# Mutating a minibinder against a bacterial phenylalanyl-tRNA synthetase β-chain domain

A phenylalanine on an accessible β-strand marked this site, presenting its backbone to a strand of the starting binder and its ring to nearby binder side chains. It belonged to the target, a bacterial protein containing the phenylalanyl-tRNA synthetase β-chain core domain.

Target sequence: MRLEGTRWGELVEVDNVMSQNFSALRQWMLPSLLRVEAASSRAFYPHRMFEAGEVARPDATHPLGSRTVMVLGGMIAHADAHFSEVHSCLDTLMYYLDQAYSLEPIQHPSFLAGRVGSVVFGGKQVGVIGELHPEVLEKWQISVPAVALEIDLTELAERS

Starting binder: QKYILIFRNPDGSTDFFIFDDDDDNSLRSLLFLLLYLLSQKSDGENIEEKFEKFKKKFDDFFN

Predicted starting complex, target first:
Amino acid sequence: MRLEGTRWGELVEVDNVMSQNFSALRQWMLPSLLRVEAASSRAFYPHRMFEAGEVARPDATHPLGSRTVMVLGGMIAHADAHFSEVHSCLDTLMYYLDQAYSLEPIQHPSFLAGRVGSVVFGGKQVGVIGELHPEVLEKWQISVPAVALEIDLTELAERS
Amino acid sequence: QKYILIFRNPDGSTDFFIFDDDDDNSLRSLLFLLLYLLSQKSDGENIEEKFEKFKKKFDDFFN
């Protein structure tokens, strides 16, 4: 059986207008995913959303003061969303990329304390994974728990 | 131009894949890996079959 959802070409154009008007590339993937989740309350749960794309990272050693990197972002939203679901996604991703990694405890203002980890590869943080802070969910008017990951694929490739 | 490709799965869940139409096969490969993340949650469903279904949906969308 083939399943096909609604195509949302016009929603994508609104996001591109923001890029065009400000001339700046986003610095994090997470707000892009939060925007899509906030607009998706009528779709059946669980919601699993993924984006791979470019973000700008500050880099004083680069001629322009920043560098562009490719990032993979993911979010799972539903009433019983919790850390293990997105950790399982990370394990699967790293298994198919043939990469060993570790998680280290961190604090992050967008994530629930005690439910967030730094994704470490080759001795360096390459991403973040965790349960989103209730204040972030409230700000975006998201009515279900959500878990997320963001992985710097450029950094991962450079260290492999 | 950004697009959102939306699938409703037989188990009732909804998948959203967000991509830019000026990207090439590297982004498609990353989306295949994202399908494996979703498939890992399945209760014994054939991962290769899920991967081939996702690849076909993605290829059909762009052809």

All structures and binding outcomes described here were computed by a model, not measured. The 63-residue binder had two strands and two helices, and its second strand paired with the target's Pro46 to Phe50 segment. Each variant was made from, and compared with, the best design so far, called the parent. All mutations were in the binder.

## 1. Positions 2, 4, 7 and 36

With Lys2 to Tyr, Ile4 to Leu and Phe7 to Met in strand 1, plus Tyr36 to Trp in helix 1, binding was predicted to be poorer. Lys2 had formed a salt bridge with target Glu51, despite lying near target Arg26, and Ile4 had rested on target Val36. Phe7 and Tyr36 had made little or no contact. The variant could not be placed reliably, so the lost charge pair was only one possible cause.

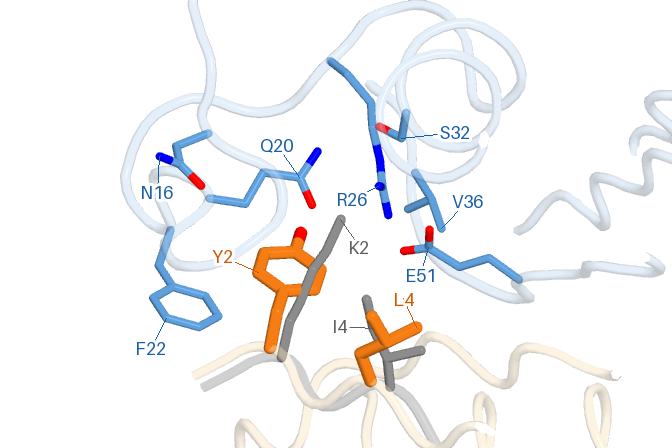
Lys2 to Tyr and Ile4 to Leu near target Arg26, Val36 and Glu51, with old side chains gray, new ones orange and target residues blue. Dashes in these pictures mark polar contacts in a single prediction; some don't hold up in repeat predictions, and the text doesn't count them.

## 2. Positions 2 and 9

The next variant paired Lys2 to Leu with Asn9 to Arg, both in strand 1. It was predicted to hurt binding, and no dependable complex emerged. Leucine could not keep the salt bridge to target Glu51, and arginine put a positive charge where Asn9 had grazed target Arg48. Either might have been responsible.

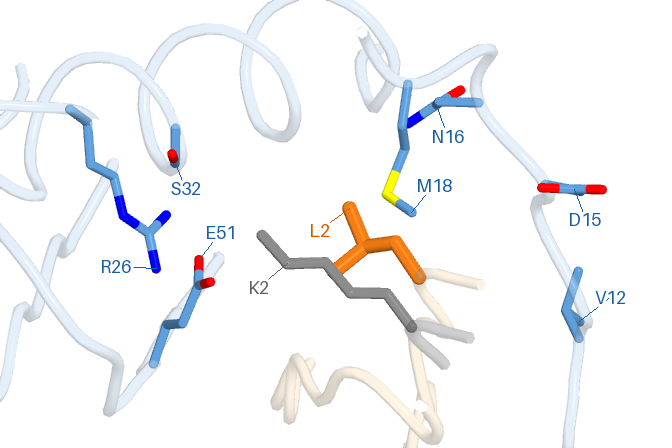
Lys2 to Leu, with target Arg26, Ser32 and Glu51.

## 3. Positions 5, 6, 50 and 57

Introducing Leu5 to Ile and Ile6 to Thr in strand 1, with Lys50 to Asp and Lys57 to Glu in helix 2, increased predicted affinity. Of the old residues, only Lys57 had held a steady contact, with target Leu3, and this disappeared. Ile5 now met target Val14, while Thr6 and Asp50 only brushed the surface. The binder shifted, bringing its Phe51 onto target Tyr96 and its Phe54 onto target Leu97. This added hydrophobic burial may have explained the gain, and all four mutations were carried forward.

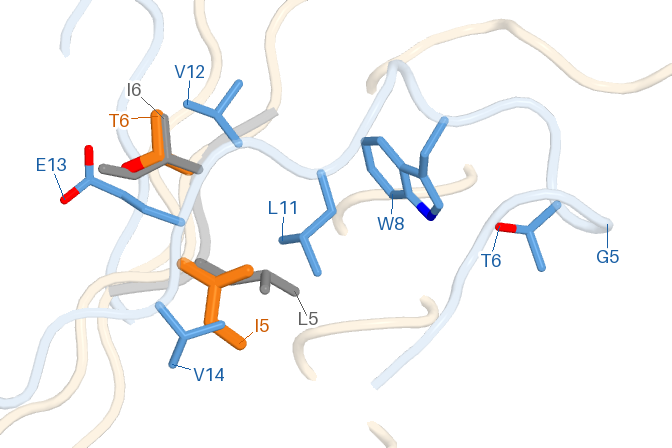
Leu5 to Ile and Ile6 to Thr, with target Trp8, Glu13 and Val14.

## 4. Positions 35 and 53

When Leu35 to Tyr in helix 1 was combined with Lys53 to Glu in helix 2, predicted binding improved. Leu35 had lain against target Phe50. Tyrosine kept that contact, reached target Glu51 and hydrogen-bonded to the backbone of target Ala52, a plausible benefit of a ring with a polar tip. Position 53 made no steady contact in either form. This variant became the parent.

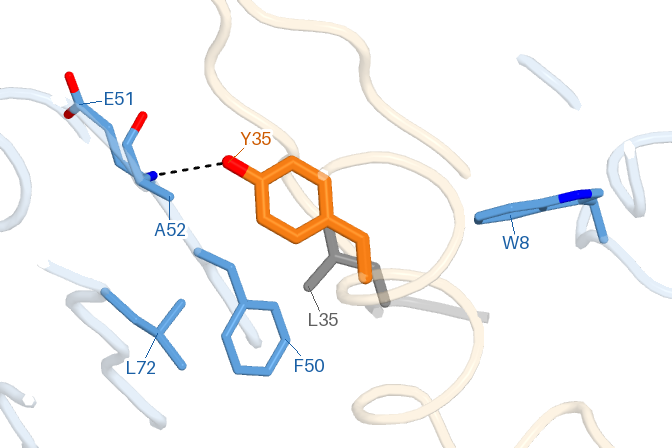
Leu35 to Tyr, with target Phe50, Glu51 and Ala52.

## 5. Positions 41 and 54

Lys41 to Asp, in a loop, was tried with Phe54 to Ile, in helix 2. The pair was predicted to hurt binding severely. Phe54 had spanned target Leu93, Tyr96 and Leu97, whereas the shorter isoleucine engaged none of them. The binder moved, and its Tyr35 lost hold of target Phe50 and Ala52. Removing the like-charge pairing of Lys41 with target Arg48 apparently did not compensate.

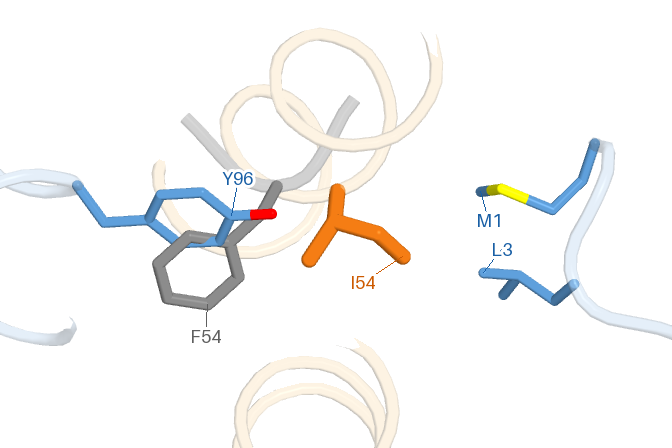
Phe54 to Ile near target Met1, Leu3 and Tyr96, with the old binder superimposed on the new pose.

## 6. Positions 18 and 32

Introducing Ile18 to His in strand 2 and Phe32 to Met in helix 1 sharply decreased predicted affinity. Ile18 had contacted target Val36 and Glu51 while its backbone bonded to target Phe50; Phe32 had no steady partner. No reliable pose was found. A polar imidazole may have been a poor substitute for a greasy, strand-favoring side chain.

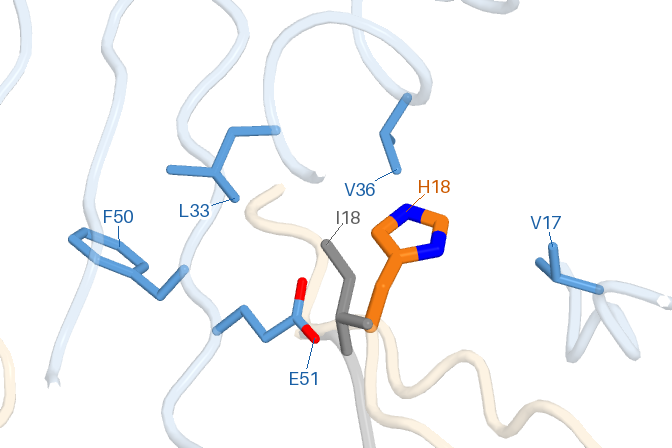
Ile18 to His near target Val36, Phe50 and Glu51, with the variant superimposed on the parent's pose.

## 7. Positions 6 and 62

With Thr6 to Val in strand 1 and Phe62 to Glu in helix 2, binding was expected to be far poorer. Thr6 had no steady contact, but Phe62 had nestled among target Met70, Leu153, Thr154 and Ala157. The variant's placement was uncertain, and the cost of putting a carboxylate in that largely nonpolar pocket seemed the likelier cause.

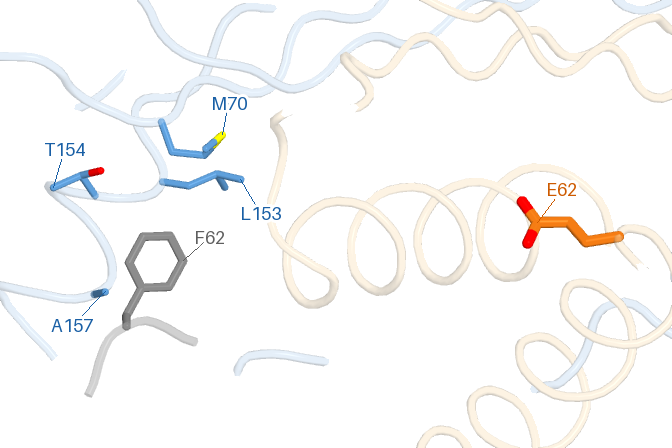
Phe62 to Glu near target Met70, Leu153, Thr154 and Ala157, with the variant superimposed on the parent's pose.

## 8. Positions 43 and 62

Another variant joined Asp43 to His, in a loop, with Phe62 to Tyr. It was predicted to hurt binding. Position 43 stayed clear of the target. Tyr62 retained only target Ala157 from the phenylalanine's pocket, and binder Leu37 and Phe54 both slipped off target Tyr96. The pocket may have had no place for the extra hydroxyl.

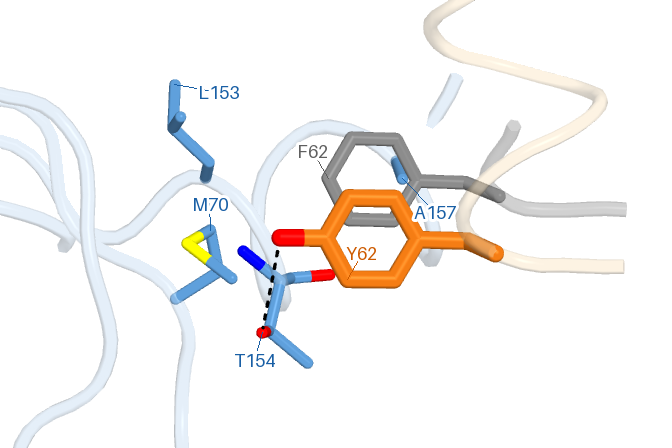
Phe62 to Tyr, with target Met70, Leu153, Thr154 and Ala157.

## 9. Positions 18 and 51

Introducing Ile18 to His alongside Phe51 to Ile in helix 2 greatly decreased predicted affinity. Phe51 had leaned on target Tyr95, Tyr96 and Asp98, and the variant gave no trustworthy complex. The same outcome with a different companion mutation strengthened the suspicion that histidine did not suit the site beside target Val36.

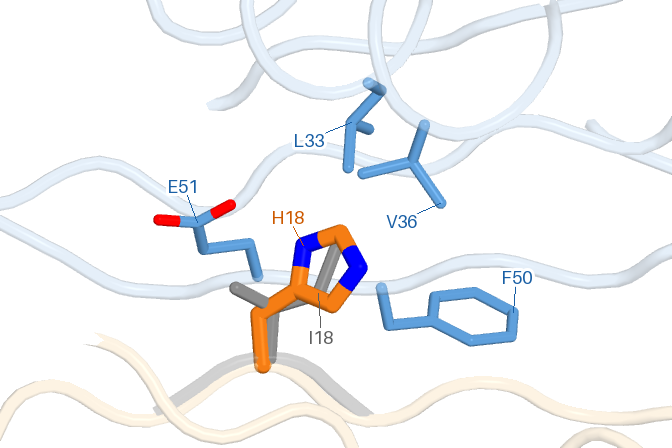
Ile18 to His, with target Leu33, Val36, Phe50 and Glu51.

## 10. Positions 15 and 62

When Asp15 to Gly in strand 2 was made together with Phe62 to Gly, predicted binding was far poorer. These mutations removed the side chain that had formed a salt bridge with target Arg48 and the ring that had filled the pocket by target Met70. Glycine could also have loosened the strand and helix. With no credible pose, these effects could not be separated.

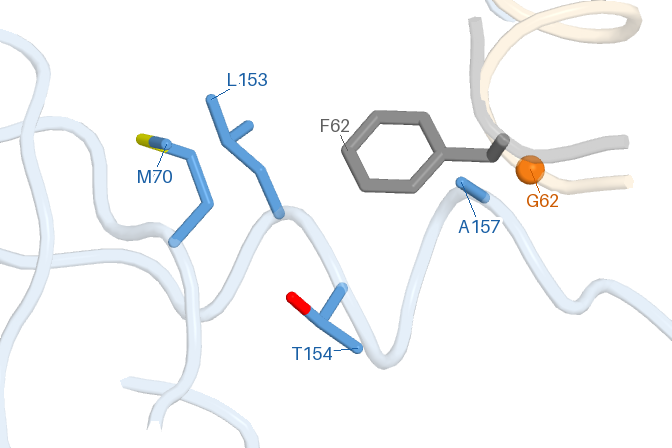
Phe62 to Gly, with target Met70, Leu153, Thr154 and Ala157.

## 11. Positions 9 and 58

Asn9 to Ala in strand 1 came with Phe58 to Leu in helix 2. Together they were predicted to hurt binding. Phe58 had covered target Leu97, Leu153 and Ala157, but leucine merely skimmed target Leu3; position 9 remained peripheral. The binder shifted, gaining a salt bridge from its Asp11 to target Arg48 but losing its Tyr35 hydrogen bond and the contact of its Phe54 with target Tyr96. Leucine was perhaps too small to anchor the helix.

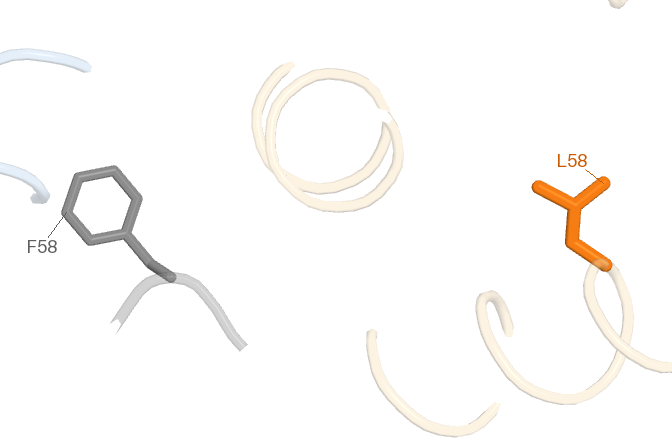
Phe58 to Leu, with the old binder superimposed on the new pose and no target residue near enough to be drawn.

## 12. Positions 7 and 8

Introducing Phe7 to Val and Arg8 to Lys into strand 1 increased predicted affinity. Val7 reached target Trp8, which Phe7 had not steadily touched, and binder Phe32 joined it there. However, Lys8 gave up the arginine's contact with target Phe44, and binder Leu38 left target Cys89. This exchange did not clearly explain the gain, although valine generally suits β-strands. Both mutations were retained.

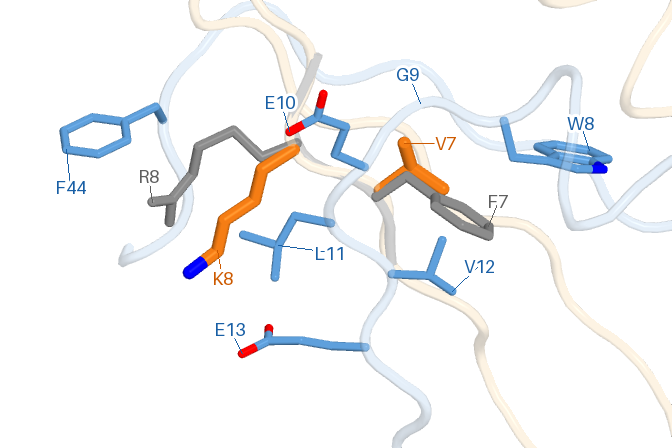
Phe7 to Val and Arg8 to Lys, with target Trp8 and Phe44.

## 13. Positions 22 and 37

With Asp22 to Glu in a loop and Leu37 to Glu in helix 1, binding was expected to be much poorer. Position 22 had no steady contact before or after. Leu37 had sat against target Tyr96, but glutamate did not, suggesting that this spot favored a nonpolar side chain. The binder moved and formed new hydrogen bonds to target Glu10 and Asn16, which apparently did not offset the loss.

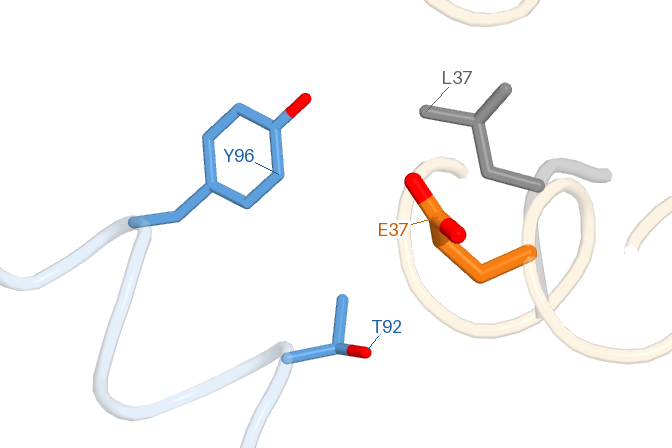
Leu37 to Glu near target Thr92 and Tyr96, with the old binder superimposed on the new pose.

## 14. Positions 1, 17, 37 and 51

This variant combined Gln1 to Ser at the N-terminus, Phe17 to Leu in strand 2, Leu37 to Ile and Phe51 to Lys. It was predicted to help binding. Like the phenylalanine, Lys51 lay along target Tyr96, but it also reached target Tyr95 and formed a salt bridge with target Asp98. A long aliphatic stem with a charged tip seemed well matched to this aromatic and acidic edge.

Ile37 touched target Leu93 as well as Tyr96, Leu17 kept target Phe50 but released Trp8, and Ser1 made no steady contact. Elsewhere, binder Leu31 gained target Phe50, while binder Val7 left target Trp8. No mutation could be credited alone, and all four entered the parent.

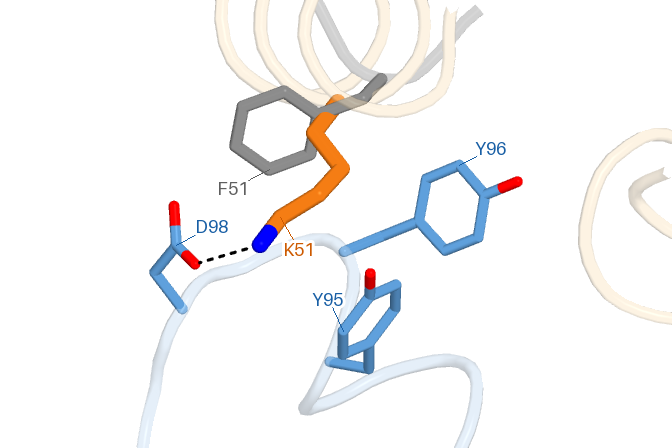
Phe51 to Lys, with target Tyr95, Tyr96 and Asp98.

## 15. Positions 47, 54, 55 and 62

Introducing Ile47 to Val, Phe54 to Ile, Lys55 to Ser and Phe62 to Leu into helix 2 strongly decreased predicted affinity. Val47 still touched target Tyr95, but Ile54 kept only target Tyr96, and Leu62 lost target Thr154. Ser55 gave up the lysine's salt bridge to target Asp98 and its close fit against Leu97. Shrinking so many side chains probably left this face underfilled.

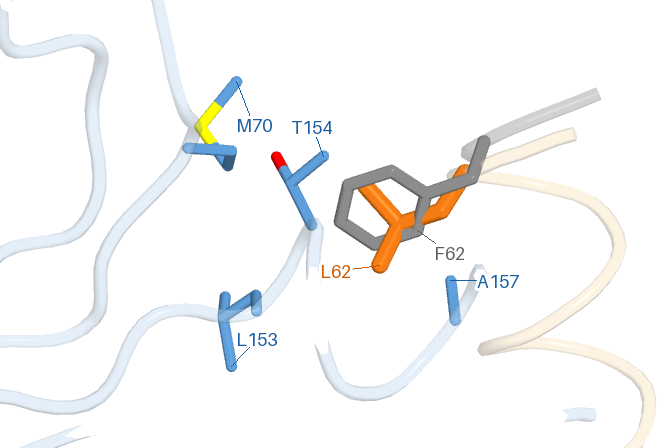
Phe62 to Leu, with target Met70, Leu153, Thr154 and Ala157.

## 16. Positions 4 and 27

When Ile4 to Val in strand 1 was paired with Leu27 to Gln in helix 1, predicted binding was comparable. Val4 preserved the contact with target Val36. Gln27 kept target Met70 but lost Ala52, while binder Leu30 gained Met70 and binder Ile37 gained target Thr92. These small changes may have balanced out, and the parent was kept.

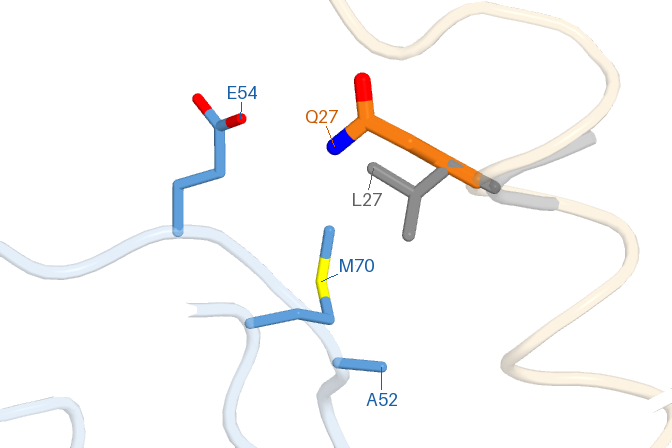
Leu27 to Gln, with target Ala52, Glu54 and Met70.

## 17. Positions 14, 18, 55 and 58

Thr14 to His and Ile18 to His in strand 2 were tried with Lys55 to Trp and Phe58 to Trp in helix 2. They were predicted to hurt binding severely, and no reliable complex resulted. Thr14 had hydrogen-bonded to the backbones of target Phe44, Pro46 and Arg48. The tryptophans removed a salt bridge to target Asp98 and may have crowded the patch around target Leu97. Because His18 had already accompanied large losses, their own effect remained unclear.

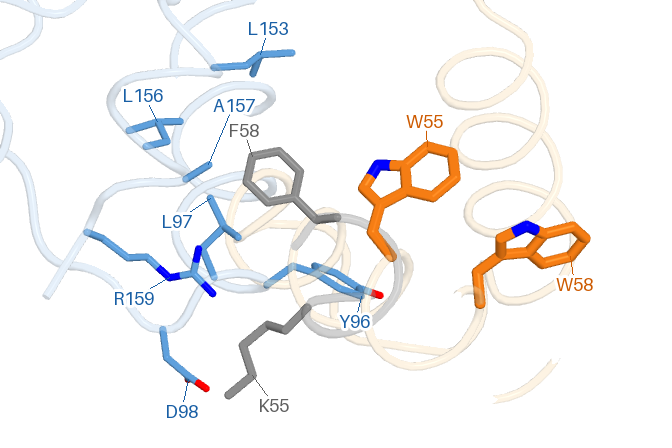
Lys55 to Trp and Phe58 to Trp near target Leu97, Asp98 and Leu153, with the variant superimposed on the parent's pose.

## 18. Positions 4 and 15

Introducing Ile4 to Val with Asp15 to Ile decreased predicted affinity. Position 4 traded target Val36 for Val17, and binder Phe16 exchanged target Ala43 for Val36. Ile15 only grazed target Arg48, with which the aspartate had formed a salt bridge. Since Val4 had been tolerated in variant 16, losing that charge pair was the more probable cause.

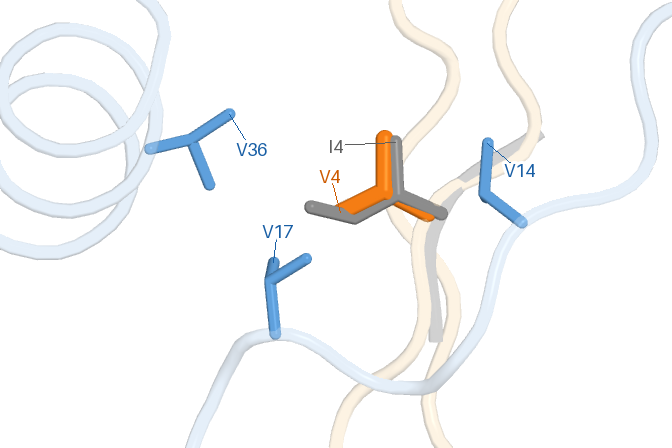
Ile4 to Val near target Val14, Val17 and Val36, with the old binder superimposed on the new pose.

## What the predictions favored

The best design was variant 14, which also carried the mutations of variants 3, 4 and 12. It was predicted to bind far better than the starting design, through a confidently modelled interface.

Final binder: SKYIITVKNPDGSTDFLIFDDDDDNSLRSLLFLLYYILSQKSDGENIEEDKEEFKKEFDDFFN

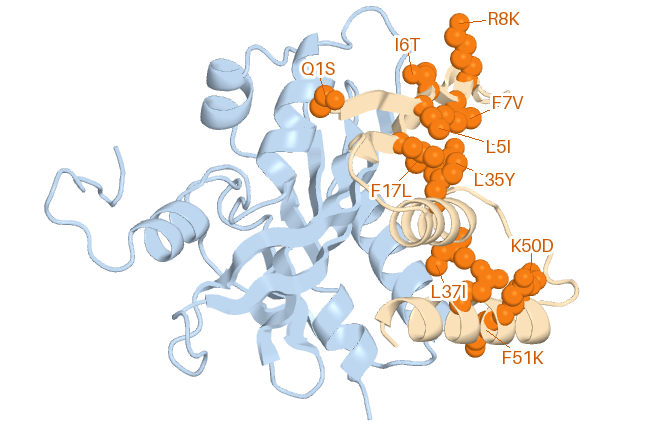
The final complex, with the target pale blue, the binder pale orange and side chains that differ from the start as orange spheres.

The predictions favored a binder whose residues 14 to 18 paired with the target strand, with an acidic Asp15 facing target Arg48 and a nonpolar, branched Ile18 beside target Val36. Binder Leu17, Leu31, Tyr35 and Leu38 surrounded target Phe50, and Ile37 covered target Leu93 and Tyr96.

Along helix 2, they favored phenylalanines at 54, 58 and 62, filling the hydrophobic surface from target Leu93 and Leu97 to Met70, Leu153 and Ala157. Complementary charges lined the rim: binder Lys2 with target Glu51, Lys51 and Lys55 with target Asp98, and Asp59 with target Arg159.

Although no mutation was tested alone, the predictions argued against histidine at 18, glutamate at 37, removing the charges at 2, 15 or 55, and replacing those three phenylalanines with smaller or more polar residues.